# A nanobody against the Schleiferilactobacillus abasic site processing protein

This site on the abasic site processing protein from Schleiferilactobacillus mixes hydrophobic side chains with polar and charged ones across helices, strands and loops. A binder must cover the nonpolar patches while supplying partners for the polar groups it takes out of water. The structures and mutational effects described here come from computation, not from experiment.

Target sequence, possibly a single domain: MCGRFYIDVRRNKRLREMADQLAAHDMPVKTGEVFPSDHTALIVPHDGKMALGSVVWGFPGFKPKQLIINARAESVMVKEMFKAPFTRERCVFPMSGFFEWTKDKEKNYFTDPEGHVLLVAGFLAHFPEGTRSIIMTTKPNATVAKVHDRMPLLIPHKDLKKWLFDTNYAVNRLTEEMADLNSTTDDPDAVLS

Starting nanobody: QVQLQESGGGLVQPGGSLRLSCAASGDDFSIMPVGWYRQAPGHQRELVAVKNTDGSTRYTESVKGRFTISRDNARKMVYLQMNSLKPEDTAVYYCNAIELLRRPGYSAFTDYWGQGTQVTVSS

Predicted complex (target, then binder):
Amino acid sequence: MCGRFYIDVRRNKRLREMADQLAAHDMPVKTGEVFPSDHTALIVPHDGKMALGSVVWGFPGFKPKQLIINARAESVMVKEMFKAPFTRERCVFPMSGFFEWTKDKEKNYFTDPEGHVLLVAGFLAHFPEGTRSIIMTTKPNATVAKVHDRMPLLIPHKDLKKWLFDTNYAVNRLTEEMADLNSTTDDPDAVLS
Amino acid sequence: QVQLQESGGGLVQPGGSLRLSCAASGDDFSIMPVGWYRQAPGHQRELVAVKNTDGSTRYTESVKGRFTISRDNARKMVYLQMNSLKPEDTAVYYCNAIELLRRPGYSAFTDYWGQGTQVTVSS
Repeated sequence: MCGRFYIDVRRNKRLREMADQLAAHDMPVKTGEVFPSDHTALIVPHDGKMALGSVVWGFPGFKPKQLIINARAESVMVKEMFKAPFTRERCVFPMSGFFEWTKDKEKNYFTDPEGHVLLVAGFLAHFPEGTRSIIMTTKPNATVAKVHDRMPLLIPHKDLKKWLFDTNYAVNRLTEEMADLNSTTDDPDAVLS
Repeated sequence: QVQLQESGGGLVQPGGSLRLSCAASGDDFSIMPVGWYRQAPGHQRELVAVKNTDGSTRYTESVKGRFTISRDNARKMVYLQMNSLKPEDTAVYYCNAIELLRRPGYSAFTDYWGQGTQVTVSS
């Protein structure tokens, strides 16, 4: 379950630029540690172009105050609540990395081995409460598997446009294995060490 | 959706003037902020001027008092009047329009760019 990620505006120029551009248009997003229900930075489709957005993370659930924050790649095409939104309006969560905890509650931070922005698959849906986003998950790679039994569905940078605009690509991506990651127990909020 | 085409660039002597034009096509031009950017070889694209839909303008410091951005919504045109040109103004100039998207729970923006027009100020 991916329920926490990090937007490192101190160390990552691209993410800082995205946050600054959104703020300049009165579309602020959460930076640092990002939680469910926060306004998050997203890359979203608009008329065949990419747009940069601020969207609330989490679908309203079927019970009062329930929040659905992940959609499994293995079932997105068969679950009634996910299939149409996934087919029609995919998005990407740019982030520095994400967190997962061991059963002993040790916090692990996962990042790209070369320090690039991670691009995490998602999609949008529209509710009486407004538009909401959801993060897609898949089976873990070898690195994440040591910590947790799920990981975010990653999109290679070269495939960003195909993920957003090519549904055949997006369906095929659902079953692919994820590239390896770095893992650390270091806190990204800590002073540089 | 929105297409932008610049014109009016060229070669000019220091101290001279040029007027750049940007023709817009597509819907919603009048509700988009517009601007001009420039890029010299080996440099990042930089803001020159912005004109917001409320009529307010902003200029980068190096062009204040010399350049004026204007627009004509009826003709779907954006202009940049450039006076007292200097060799440092040599660059490709790009017209820009910003589409703002807002609905409950969702805010986003994208921008549109022209192909650029070359301005060369001879030294």

Residues are numbered sequentially along each chain, not by an antibody scheme. At the start, the binder engages through CDR3. Its Y106 lies against target V44, V55, L124 and T131, and its F109 against target Q21, L22, H25, M27 and L52. The backbones of binder P104, S107 and F109 hydrogen-bond to those of target T131, S54 and L52, respectively, while binder R103 forms a salt bridge with target E89.

## Trial 1: E99R/D111N

The CDR3 pair E99R/D111N is predicted to improve binding and becomes the current lead. Binder E99 hydrogen-bonds to target H46, whereas R99 finds no lasting partner. Binder N111 bonds to target Q21, replacing the backbone bond from D111 to target K49.

The pose shifts, and CDR3 loses some contact with target H25 and M27. In exchange, the framework joins in: Y37 hydrogen-bonds to target Q21, R45 pairs with target E17, and V50 meets target H25. This broader interface may explain the gain, though neither mutation can be credited alone.

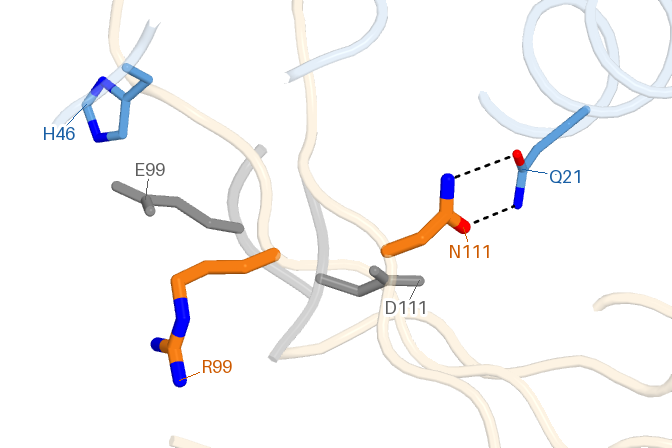
D111N and E99R with target Q21 and H46, showing old side chains in gray, new ones in orange and target residues in blue. In every panel, a dashed line is a polar contact in that particular model; only those that persist from model to model count as bonds in the text.

## Trial 2: F109L

F109L in CDR3 scores below the current lead and is dropped. Leucine keeps the contacts of phenylalanine and adds target H25, while binder T110 loses touch with target A51. The smaller side chain may fit less well among these particular neighbours, but the contacts offer no clear explanation.

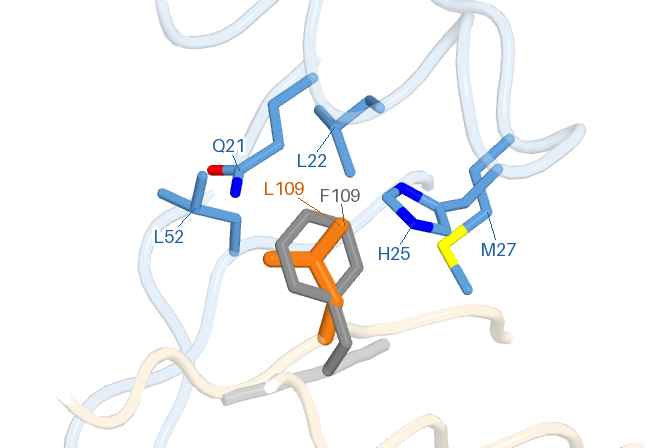
F109L amid target Q21, L22, H25, M27 and L52.

## Trial 3: N52Y/R58I

With N52Y/R58I in CDR2, the nanobody is expected to be a much weaker binder, and the pair is discarded. Like asparagine, Y52 hydrogen-bonds to target H25, and it also reaches the backbone of target A24. Isoleucine cannot reproduce the bond from R58 to the backbone of target A23, and it only grazes target A24. The bond from binder Y37 to target Q21 also disappears. These polar losses may outweigh the new bond.

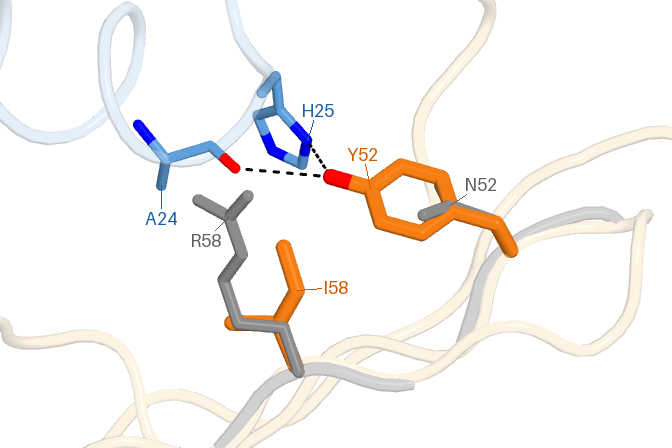
R58I and N52Y near target A24 and H25, with the old binder superimposed on the new pose.

## Trial 4: N52L

N52L is predicted to bind better and takes over as the current lead. The hydrogen bond from binder N52 to target H25 gives way to light contact with target A24, H25 and D26. The amide may not repay the cost of shedding its water, although such faint contacts leave the cause uncertain.

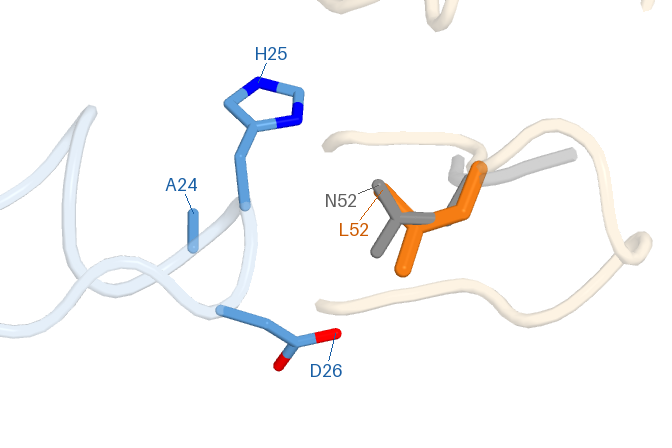
N52L beside target A24, H25 and D26.

## Trial 5: S107R/N111K

The CDR3 mutations S107R/N111K are predicted to impair binding severely and are not kept. R107 preserves the contacts of serine and adds a salt bridge to target D26, and K111 still bonds to target Q21. However, binder R58 loses its own salt bridge to target D26 and its bond to the backbone of target A24, and binder Y37 releases target Q21. The new side chains appear to compete for partners that are already served.

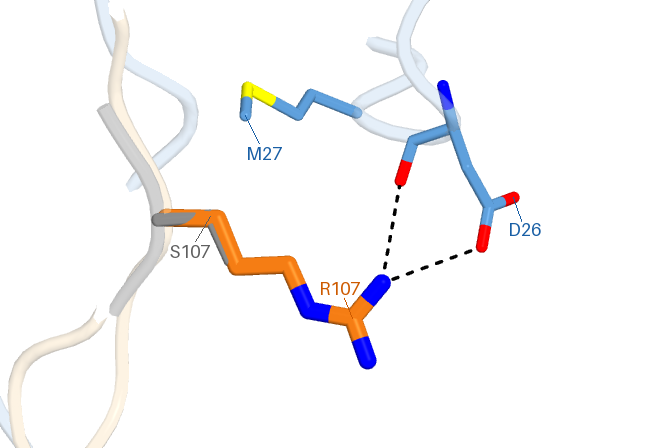
S107R with target D26 and M27.

## Trial 6: L100Y

L100Y in CDR3 scores far below the current lead, which stands. Leucine only brushes target M27, while tyrosine rests against target H25 and M27 and hydrogen-bonds to the histidine. A backbone hydrogen bond from binder P104 to target T131 is lost. The local gains do not explain so large a drop, and the ring may be hard to accommodate in this version of the loop.

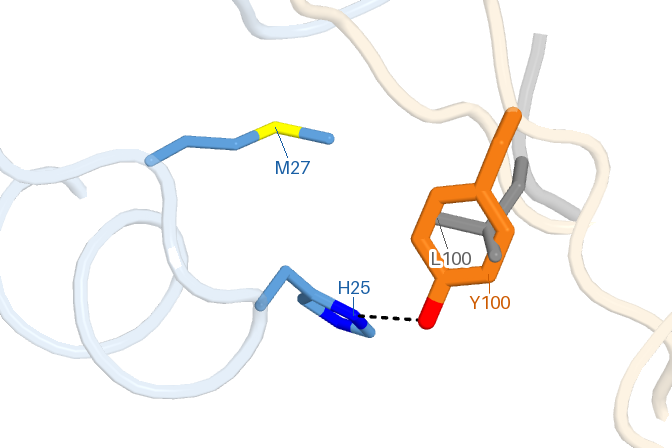
L100Y next to target H25 and M27.

## Trial 7: R58K

R58K leaves predicted binding about the same, so arginine stays. Lysine reproduces the salt bridge to target D26, the contact with target A24 and the bond to its backbone. A long, positively charged donor of either kind seems sufficient.

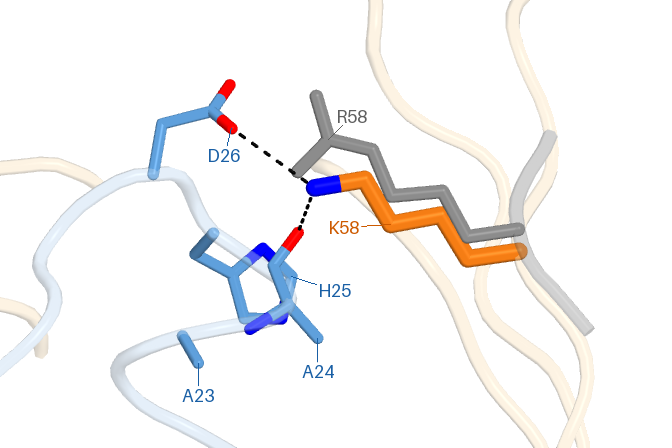
R58K alongside target A23, A24, H25 and D26.

## Trial 8: I98M/G105P

I98M/G105P in CDR3 is predicted to bind far worse and is set aside. In the current lead, binder I98 touches target H25, and the backbone of G105 bonds to that of target T131. The variant yields no reliable pose, so its contacts cannot be read. Proline lacks a backbone NH and restricts the turns open to glycine, making it a plausible cause, but methionine may also contribute.

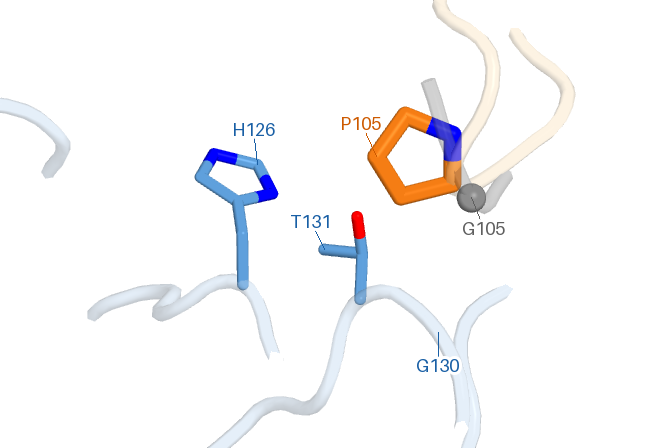
G105P near target H126, G130 and T131.

## Trial 9: F109L

F109L, now in the lead carrying N52L, is again expected to give a weaker binder and is not adopted. As before, leucine adds target H25 to the contacts of phenylalanine, and binder T110 parts from target A51. Binder Y106 gains contact with target V44, without rescuing the design.

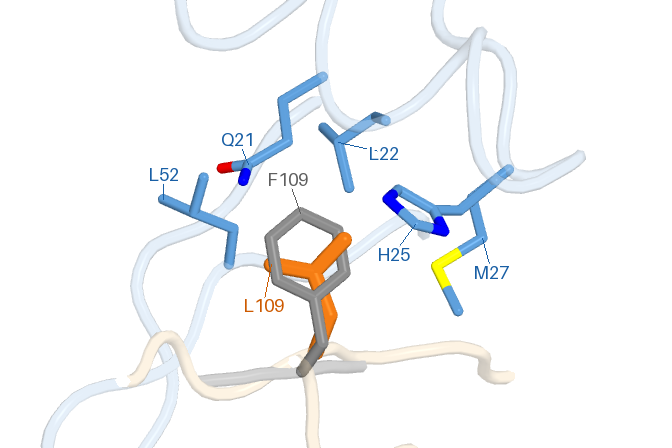
F109L surrounded by target Q21, L22, H25, M27 and L52.

## Trial 10: I98V/L100Y/F109L/T110L

The CDR3 combination I98V/L100Y/F109L/T110L scores above the current lead and replaces it. V98 keeps the contact of isoleucine with target H25, and Y100 again engages target H25 and M27. L109 gains target H25 and gives up side-chain contact with target L52, while keeping the backbone bond. L110 lies against target K49, whereas threonine touched target A51.

L100Y and F109L each lower predicted binding alone, so their effects depend on context. Smaller residues at 98 and 109 may make room for tyrosine as all three gather around target H25, or L110 may supply the benefit. No variant separates these possibilities.

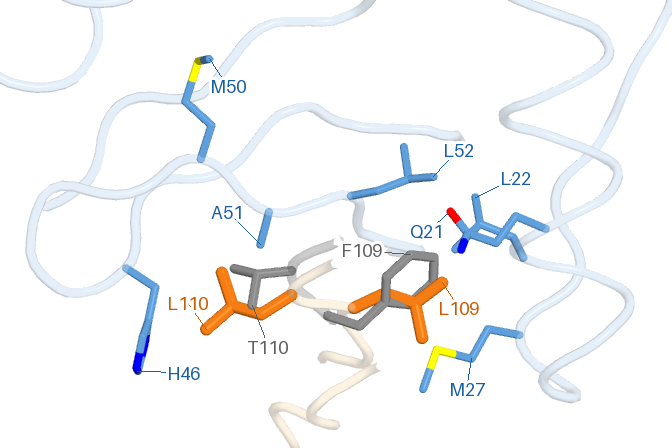
F109L and T110L with target Q21, L22, M27, H46, M50, A51 and L52.

## Trial 11: P33F/L52F/S107V/Y112T

P33F/L52F/S107V/Y112T, spanning all three CDRs, is expected to be a far weaker binder and is abandoned. F33 touches target H25 as proline does, F52 remains peripheral, and T112 lacks the faint contact of tyrosine with target K49. V107 still meets target M27 but loses the backbone bond to target S54. Binder Y37 also leaves target Q21, and Y100 leaves target M27. These losses probably matter, though no single mutation can be blamed.

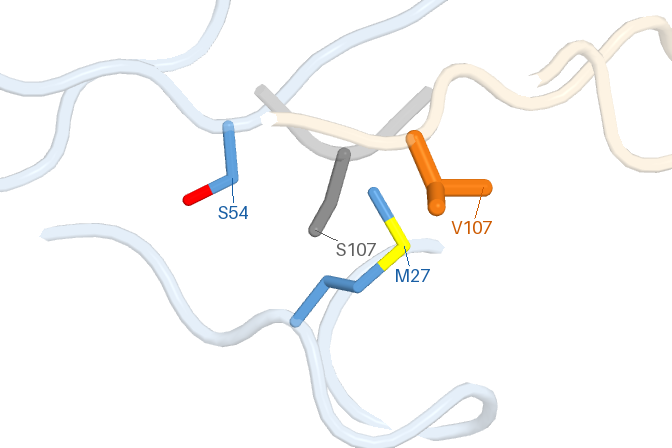
S107V with target M27 and S54.

## Trial 12: L109V

L109V scores level with the current lead, and leucine is retained. The shorter valine no longer reaches target L22 but keeps target Q21, H25 and M27 and the backbone bond to target L52. The L22 contact seems dispensable here.

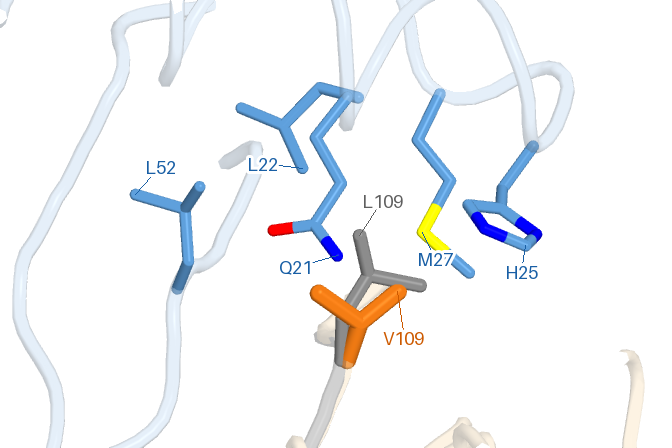
L109V among target Q21, L22, H25, M27 and L52.

## Trial 13: L101F

L101F in CDR3 has little predicted effect on binding and is not carried forward. Both side chains lie against target H46. New hydrogen bonds from binder R103 to target T131 and from binder Y106 to target H46 bring no evident benefit.

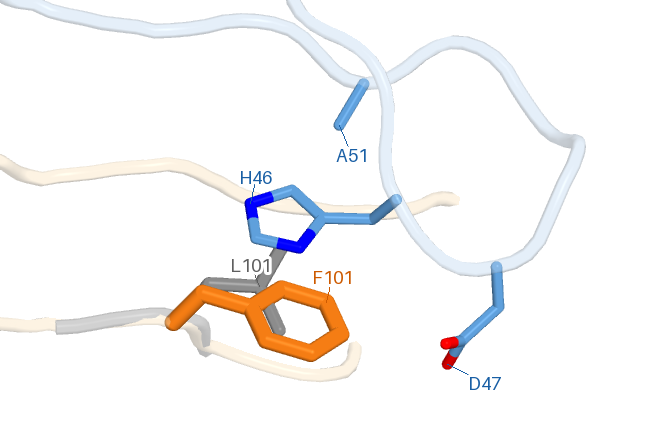
L101F near target H46, D47 and A51.

## Trial 14: N111Y

N111Y is predicted to impair binding sharply, so asparagine remains. Tyrosine leans against target Q21 in place of the hydrogen bond made by asparagine. Binder Y37 loses its bond to target Q21, and binder R45 its salt bridge to target E17. The bulky ring likely disturbs the framework's approach to this helix.

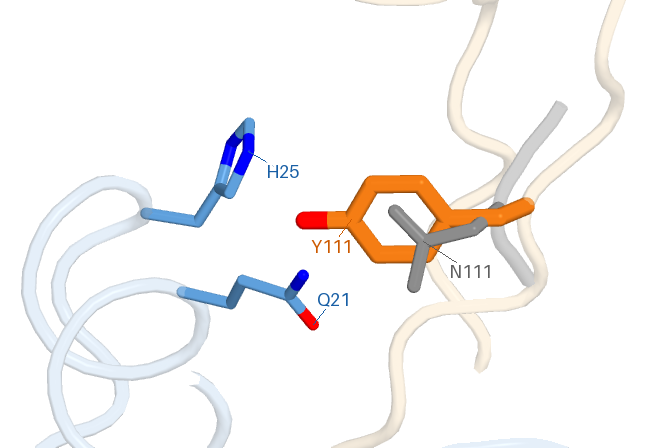
N111Y beside target Q21 and H25.

## Trial 15: L109M

L109M scores about the same as the current lead, which is kept. Methionine holds target Q21, L22 and H25 and the backbone bond, but loses target M27. Binder L52 settles against target H25, while binder L110 leaves target K49. These small exchanges appear to balance.

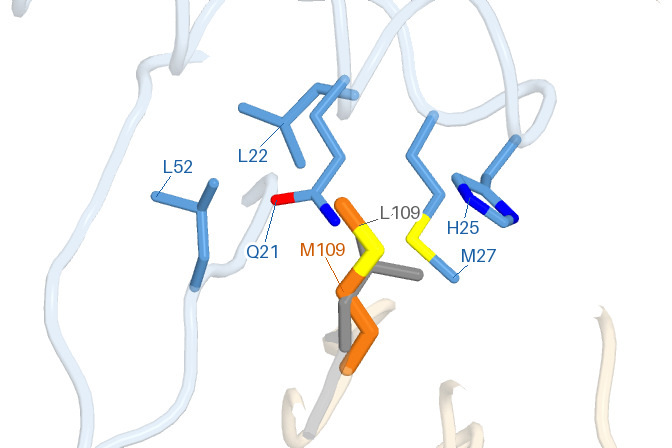
L109M amid target Q21, L22, H25, M27 and L52.

## The final design

The best design comes from trial 10 and carries N52L/I98V/E99R/L100Y/F109L/T110L/D111N. It is predicted to bind far better than the starting nanobody, with a confidently modelled interface.

Final sequence: QVQLQESGGGLVQPGGSLRLSCAASGDDFSIMPVGWYRQAPGHQRELVAVKLTDGSTRYTESVKGRFTISRDNARKMVYLQMNSLKPEDTAVYYCNAVRYLRRPGYSALLNYWGQGTQVTVSS

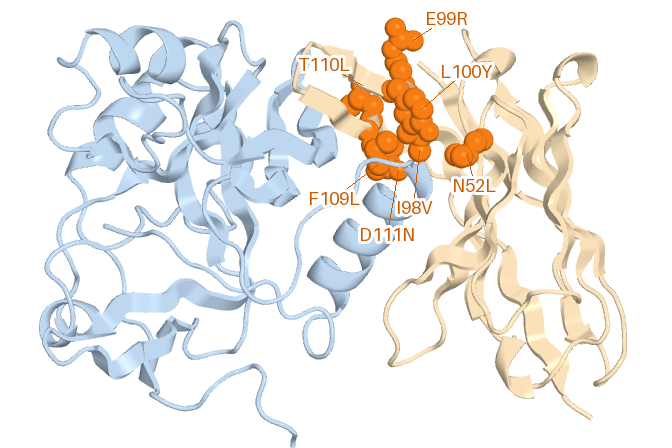
The final complex, with the target in pale blue, the binder in pale orange and side chains that differ from the start as orange spheres.

## What this target asks of a binder

The predictions favor a polar network along the target helix, with binder Y37 and a compact amide at 111 bonding to target Q21, and binder R45 pairing with target E17. Loss of the Y37 bond repeatedly accompanies large predicted setbacks. Binder position 58 suits arginine or lysine, which serve target D26 and the backbone of target A24.

Around target H25 and M27, they favor a cluster of binder P33, V98, Y100 and an aliphatic residue at 109, where leucine, valine and methionine score alike. This arrangement is favored as a set with L110, since Y100 or L109 introduced alone scores worse. Leucine is preferred to asparagine at binder position 52, and either leucine or phenylalanine at 101 covers target H46.

The favored designs also keep the CDR3 backbone bonded to target L52, S54 and T131, binder Y106 in its hydrophobic patch, and binder R103 paired with target E89. The predictions argue against tyrosine at 111 and, less certainly because other mutations accompany them, against proline at 105, isoleucine at 58, arginine or valine at 107, and lysine at 111.